Mutational analysis of a minibinder against a uracil DNA glycosylase superfamily protein

The starting design is a helical minibinder of 84 residues, modelled against a uracil DNA glycosylase superfamily protein from Sphingomonadales. All structures and outcomes described here are computed, so statements about binding are predictions rather than measurements.

Target sequence: MTVIGDREHVTDPLTRAETYLGDKGMLNCPGAVLYSSYDTLAPCPMYILGLNPGGDDSVKSTIADNIFASRRGNNSYLDEEWSRNGRLQKRGQAVLQRRMQNVASLVGINLRHIPATNLAFTRSRNIAGHLDFHGAVELCKPVHEIFLSAVQPKLLFTFGNVRHFANSFVLDQCEERSAYHANWKAYRGRVVFGSRSFAFGNVPHLSLWGGENKNDVLRWALEAAISPS

Starting binder sequence: GEDDLTPEERELLSNWRPVVQEAVFDPDETQTMADLRAYLDEILRVARQEGVSDSVYEALKRVVREQLREAKAEGWPGAEDDED

Predicted structure:
């Protein structure tokens, strides 16, 4: 039931996403839609995208569980204990968690205020994950449209193989540089998604790359979020 | 066995092999055998996430096992707790 006088609320972005994901039968899938709390779906200079939620088949939490936790203010990079070799790390101390805290520090924004998500919300462990991955990304795009409309970021910051982001968005004016790790690169440019255009930054997967000795590469990829408007 | 990788698969493996080999030079994350094993396992997870084929994945697992064997032979801290 909609409240009379409601400005269509005025359904907030996470509720709109939840309705869409429910219509697609995705709410009970293992996965996560936000790594940040629901109230990060508001104006912010940066929007963070990984590829998809990590973990193996033993990780049972669902997209619905994640939505509930996000509404209660959970930030996956700060508030969760993640495992390493079967042992829980202290909250926020897993490698990727610490690297994301470094990213936030470099841009000068409190990580709790930065919207963070993944290109696809389902946790994939199967052998053909790359084939299912493209389909999963297509299913998730309408949620990103909802979120990007609310956030209106200057920069879409991504980590992981740039090919997946290039296959999902229209990249324009893309340049690359060495990431100083094997033959890996970082990328910077612009991206078009729907009617919107953003600066784009991409670095290698932060669980494998991105210690403080990479800060010059990180600042390069994060430039649009660091520079004053 | 072998001869199992296509030219495309060999190229992809060649892009991941240096990542495995350079793992020992990441001072923030690889100081003990447990650290190295965790990092190498994460390489395998990310490679699978990024869509390498089963054949490339199995080849990469062999590269990872060789790297662990070399680290053990070099006497990395915690090597005696190694499991195969």
């Amino acid at each position: 039931m909609t409240v009379i006088g409601d400005r269509e609320h005025v359904t907030d972005p996470l509720t709109r996403a939840e309705t869409y994901l429910g219509d697609k039968g995705m709410l009970n899938c293992p996965g996560a839609v936000l790594y940040s709390s629901y109230d990060t779906l508001a104006p912010c200079p940066m929007y963070i995208l990984g590829l998809n939620p990590g973990g193996d088949d033993s990780v049972k939490s669902t997209i619905a569980d994640n939505i509930f936790a996000s509404r209660r203010g959970n930030n996956s990079y700060l508030d969760e204990e993640w495992s390493r070799n079967g042992r829980l790390q202290k909250r926020g101390q897993a490698v990727l968690q610490r690297r994301m805290q470094n990213v936030a520090s470099l841009v000068g924004i409190n990580l709790r205020h930065i919207p963070a998500t993944n290109l696809a919300f389902t946790r994939s462990r199967n052998i053909a994950g790359h084939l299912d991955f493209h389909g999963a990304v297509e299913l998730c795009k309408p949620v990103h449209e909802i979120f990007l409309s609310a956030v209106q970021p200057k920069l879409l910051f991504t980590f992981g193989n740039v090919r997946h982001f290039a296959n999902s968005f229209v990249l324009d004016q893309c340049e690359e540089r060495s990431a100083y790790h094997a033959n890996w690169k970082a990328y910077r440019g612009r991206v078009v998604f729907g009617s919107r255009s953003f600066a784009f930054g991409n670095v290698p997967h932060l669980s494998l790359w991105g210690g403080e000795n990479k800060n010059d590469v990180l600042r390069w990829a994060l430039e649009a979020a660091i520079s004053p408007s | 066995g072998e001869d199992d990788l296509t030219p495309e698969e060999r190229e992809l493996l060649s892009n991941w092999r240096p990542v495995v080999q350079e793992a020992v030079f990441d001072p923030d994350e690889t100081q003990t055998m447990a650290d190295l094993r965790a990092y190498l396992d994460e390489i395998l997870r990310v490679a699978r996430q990024e869509g390498v084929s089963d054949s490339v994945y199995e080849a990469l697992k062999r590269v990872v096992r060789e790297q662990l064997r070399e680290a053990k032979a070099e006497g990395w801290p915690g090597a005696e707790d190694d499991e195969d």

The binder sits on a site composed mostly of loops. Its first helix lies along target residues His181 to Trp184, and the loop that follows presents Asp26 and Glu29 to the basic patch at target Arg98 and Arg99. Its second helix runs from target Arg84 and Asn85, past Leu208, to Asn52 and Asn161. Throughout, mutations refer to the binder.

(1) The model suggests that Tyr39 to Ile with Asp41 to Gln, both in the second helix, hinders recognition of the target. Tyr39 rests against target Leu208 and hydrogen bonds to its backbone, whereas the shorter Ile, which has no hydroxyl, only grazes that region. Position 41 gives up a marginal contact with target Asn85, and binder Glu29 leaves target Val95. The lost tyrosine contacts may matter in this pose, but the mutations cannot be separated, and the starting design is kept.

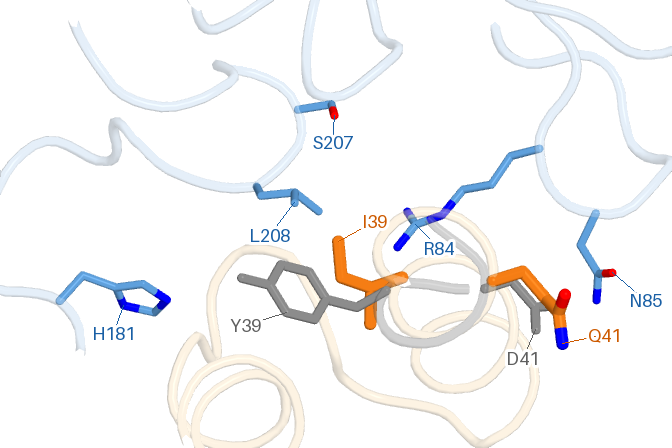
Tyr39 to Ile and Asp41 to Gln near target Arg84, Asn85, Ser207 and Leu208, with old side chains in gray, new ones in orange and target residues in blue. Throughout, dashed lines are the polar contacts of just the one model drawn; the discussion ignores those that don't recur across predictions.

(2) Swapping Asn15 to Gln in the first helix leaves predicted binding about the same as in the starting design. Asn15 hydrogen bonds to target Asn183, which the longer Gln hardly reaches. That bond appears dispensable at this stage, at least while a flexible amide occupies the position. Asn15 stays.

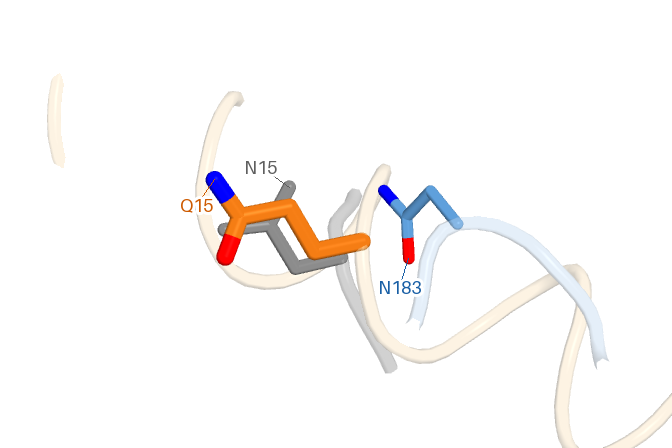
Asn15 to Gln beside target Asn183.

(3) For Tyr39 to Lys with Gln49 to Glu, again in the second helix, the predicted effect is strongly unfavorable. The mutant cannot be placed on the target with confidence, so its contacts are unknown. It removes both the ring against target Leu208 and the amide that lies on target Leu51 and hydrogen bonds to Asn52. Unlike Gln, a charged Glu side chain cannot donate a hydrogen bond, which may contribute, although neither mutation is isolated. Both are discarded.

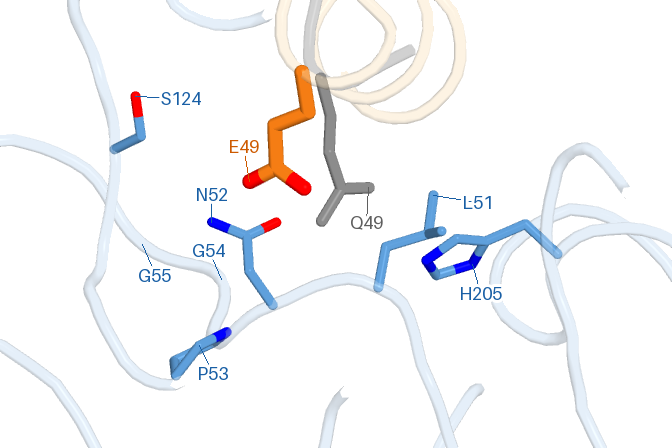
Gln49 to Glu, laid onto the earlier design's pose, near target Leu51, Asn52, Pro53 and His205.

(4) The binder with Phe25 to Lys, in the first helix, is predicted to bind more strongly than the starting design. Neither residue keeps a steady contact with the target, so the interface offers no direct explanation. Lysine may simply suit this position on the binder better than a hydrophobic ring. This mutant becomes the best design so far.

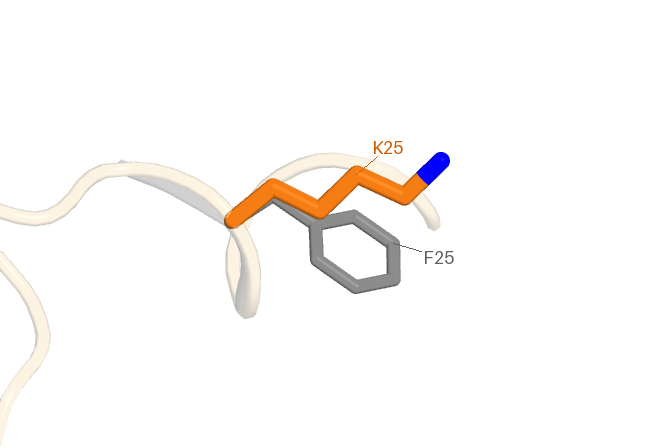
Phe25 to Lys, with no target residue close enough to be drawn.

(5) Introducing Pro18 to Phe and Val19 to Asn into the binding face of the first helix favors modelled binding. Pro18 contacts only target Ala182, while Phe also covers His181. Asn19 retains valine's packing against target Trp184 and adds a hydrogen bond to His181. Nearby, binder Asn15 engages target Ala182 and Asn183 more closely, though Glu22 releases Ala182 and Glu29 loses its salt bridge to Arg99. An aromatic face beside a small polar group plausibly suits the histidine, which can both stack and hydrogen bond. The pair is carried forward, with the credit undivided.

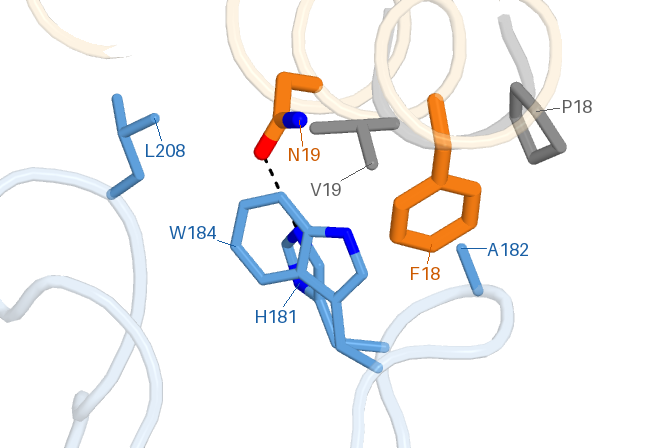
Pro18 to Phe and Val19 to Asn against target His181, Ala182, Trp184 and Leu208.

(6) The computed effect of Asn19 to Tyr on binding is unfavorable relative to the best design so far. The ring lies against target His181, Trp184 and Leu208, but the hydrogen bond to His181 disappears. A compact polar group therefore seems more useful here than broader packing, and Asn19 is retained.

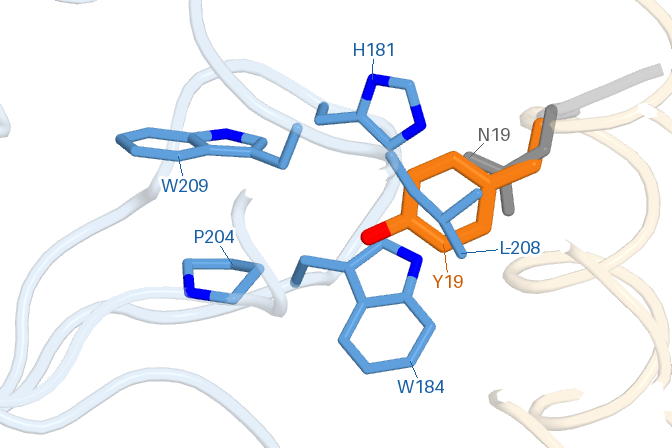
Asn19 to Tyr among target His181, Trp184, Pro204, Leu208 and Trp209.

(7) According to the model, Phe18 to Ala with Arg37 to Ser weakens recognition of the target. Ala is too short to reach target His181 and scarcely meets Ala182, and neighboring binder Asn15 loses its contact with Ala182 and its bond to the Asn183 backbone. In the second helix, Ser37 forfeits only a glancing contact with target Asn85. Removal of the ring is the likelier cause, though this mutant alone cannot establish it. Neither mutation is kept.

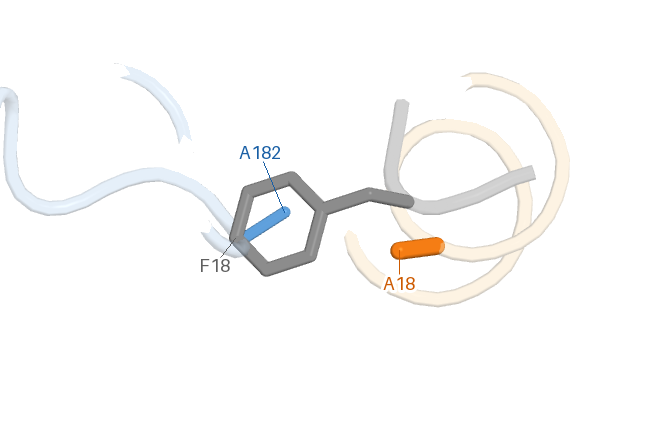
Phe18 to Ala near target Ala182, with the earlier binder laid onto the new pose.

(8) With Ile43 to Val in the second helix, the design ends up a far weaker predicted binder. The contacts do not explain a loss of this size: Val packs against target Leu208, which Ile only brushes by this stage, and binder Tyr39 and Glu42 also close on Leu208, while Asn15 loses its bond to the target Asn183 backbone. The extra carbon of isoleucine may support the binder's own helix packing. Ile43 remains.

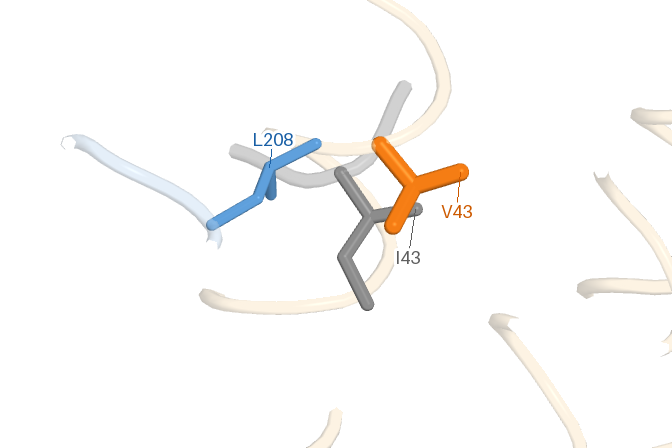
Ile43 to Val beside target Leu208.

(9) For Leu12 to Glu, early in the first helix, the predicted effect is favorable. Neither side chain holds a steady target contact, and the new interaction lies elsewhere, between the backbone of binder Gly51 and target Arg163. The benefit may be indirect, perhaps because an acidic residue complements this arginine-rich site at a distance. Glu12 joins the best design so far.

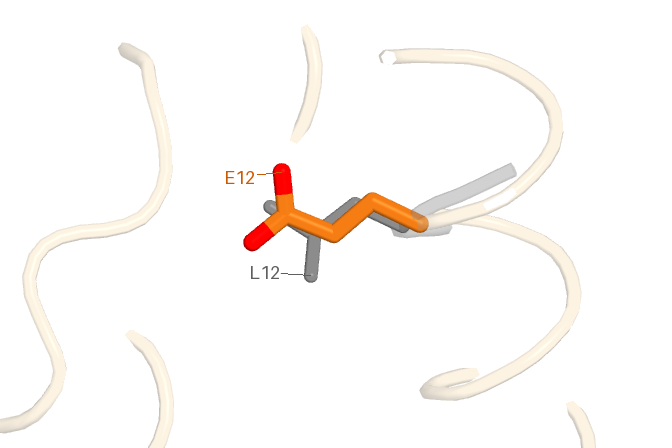
Leu12 to Glu, with no target residue near enough to be shown.

(10) The binder with Arg62 to Ala is predicted to be comparable to the best design so far. The position lies in the third helix and has no persistent contact with the target as either residue, which is consistent with its indifference. Arg62 is left in place.

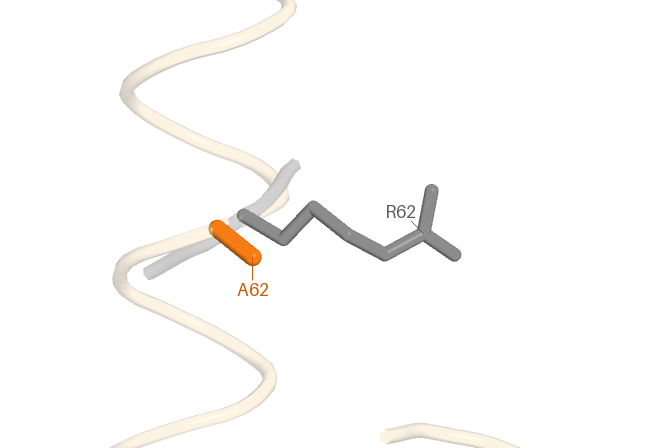
Arg62 to Ala, with no target residue within drawing distance.

(11) Glu29 to Tyr, in the loop between the first two helices, strongly disfavors predicted binding. Glu29 forms salt bridges with target Arg84 and Arg98 and rests on Val95. Tyr still meets Val95, and it lies along and hydrogen bonds to Arg98, but it carries no charge. A bulky neutral ring is presumably a poor substitute for a carboxylate among these arginines, and Glu29 is kept.

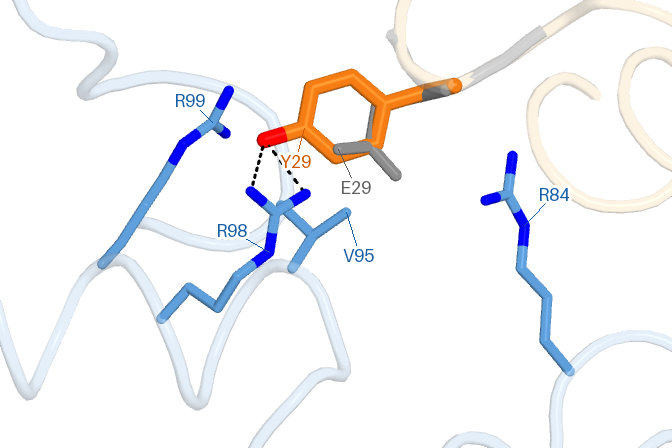
Glu29 to Tyr among target Arg84, Val95, Arg98 and Arg99.

(12) The modelled effect of Phe18 to Leu is unfavorable. Leu maintains contact with target Ala182 but not His181, and binder Glu11, Asn15 and Gly51 lose contacts with target Asn183, Ala182 and Arg163, respectively. This single mutation shows that Phe18 matters in its own right. Since Pro, Ala and Leu all miss His181, the broad aromatic face probably offers something that hydrophobicity alone does not. Phe18 is retained.

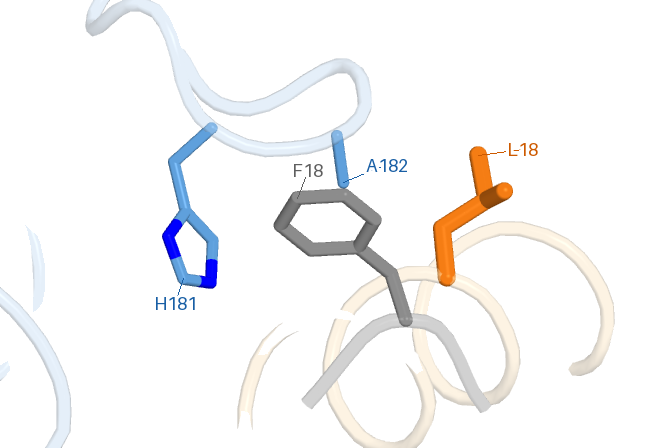
Phe18 to Leu against target His181 and Ala182.

(13) The model indicates that Trp16 to Tyr, in the first helix, enhances recognition of the target. Both rings lie against target Trp184 and Leu208, so the visible differences are in their neighbors. Binder Glu12 now forms a salt bridge with target Arg163, and the Asn15 backbone hydrogen bonds to His181. In exchange, binder Glu11 trades its hydrogen bond to Asn183 for packing, Asn15 leaves Ala182 and Asn19 leaves Trp184. The smaller ring may let the helix settle more favorably, and Tyr16 is carried forward.

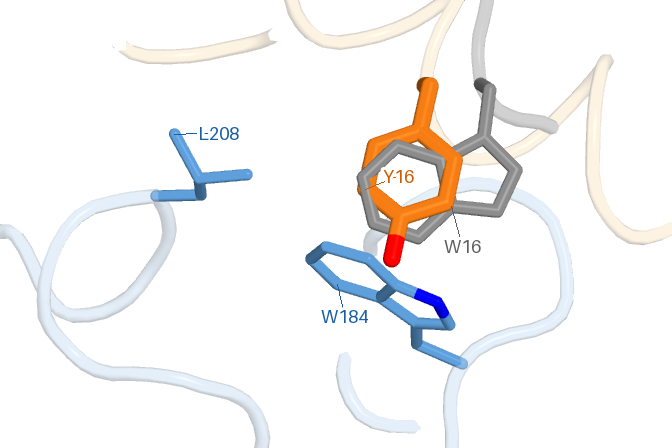
Trp16 to Tyr against target Trp184 and Leu208.

(14) Exchanging Tyr39 to Arg gives a design predicted to bind much like the best design so far. By now Tyr39 no longer holds target Leu208 and only skims Arg84, and Arg makes no steady contact, so any role for the tyrosine seems to depend on the surrounding design. Binder Glu29 also loses its salt bridges to target Arg84 and Arg98 without evident cost, which cautions against attributing the Glu29 to Tyr result to those bridges alone. Tyr39 stays.

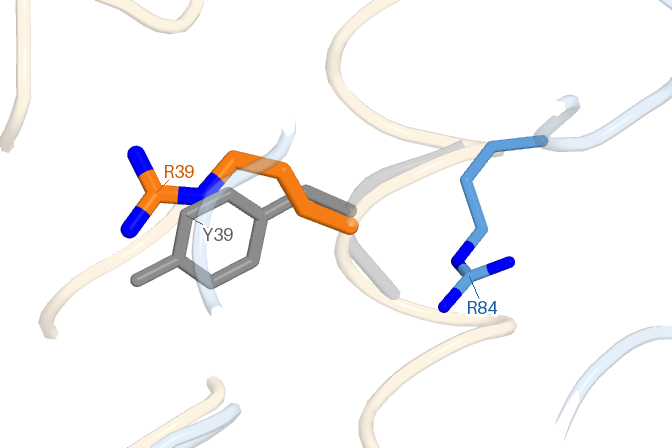
Tyr39 to Arg near target Arg84.

(15) For Asn15 to His, the computed effect is strongly unfavorable. His preserves the main-chain bond to target His181 and the packing against Asn183 and Trp184, but hydrogen bonds to Trp184 in place of the Asn183 backbone. Binder Glu11 loses target Asn183, and the distant Glu50 loses its contact with target Gly160 and a hydrogen bond to His164. Because Gln was tolerated earlier, the rigid ring may be displacing the binder, rather than one lost bond being decisive. Asn15 is kept.

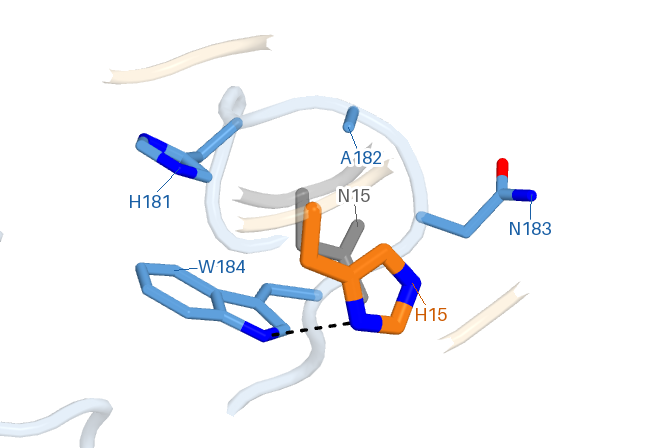
Asn15 to His against target His181, Ala182, Asn183 and Trp184.

The best design overall is mutant 13, which combines Leu12 to Glu, Trp16 to Tyr, Pro18 to Phe, Val19 to Asn and Phe25 to Lys, all in the first helix. It is predicted to bind far better than the starting design, with a confidently modelled interface.

Final binder sequence: GEDDLTPEEREELSNYRFNVQEAVKDPDETQTMADLRAYLDEILRVARQEGVSDSVYEALKRVVREQLREAKAEGWPGAEDDED

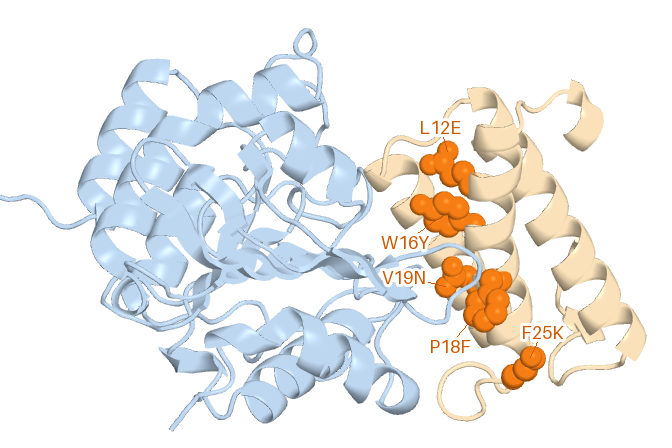
The final complex, with the target in pale blue, the binder in pale orange and the side chains that differ from the start as orange spheres.

The predictions favor a binder whose first helix closely fits the target loop from His181 to Trp184. This calls for a small amide at binder position 15, Tyr in preference to Trp at 16 against target Trp184 and Leu208, an aromatic ring at 18 over His181 and Ala182, and a compact polar residue at 19 that hydrogen bonds to His181 and the Leu208 backbone. Glutamate is favored at 12 and 29, facing the target's arginines, and Lys at 25 despite its lack of contact. In the second helix, Ile43 is best preserved. Val46 against target His205 and Leu208, Gln49 at Asn52, and Glu50 at Asn161 and His164 complete the modelled interface, though none is tested alone. Position 62 tolerates Ala, and position 39 tolerates Arg in the final design. The predictions argue against His at 15, Ala or Leu at 18, Tyr at 19 or 29, Val at 43, and the pairings of Ile39 with Gln41 and Lys39 with Glu49.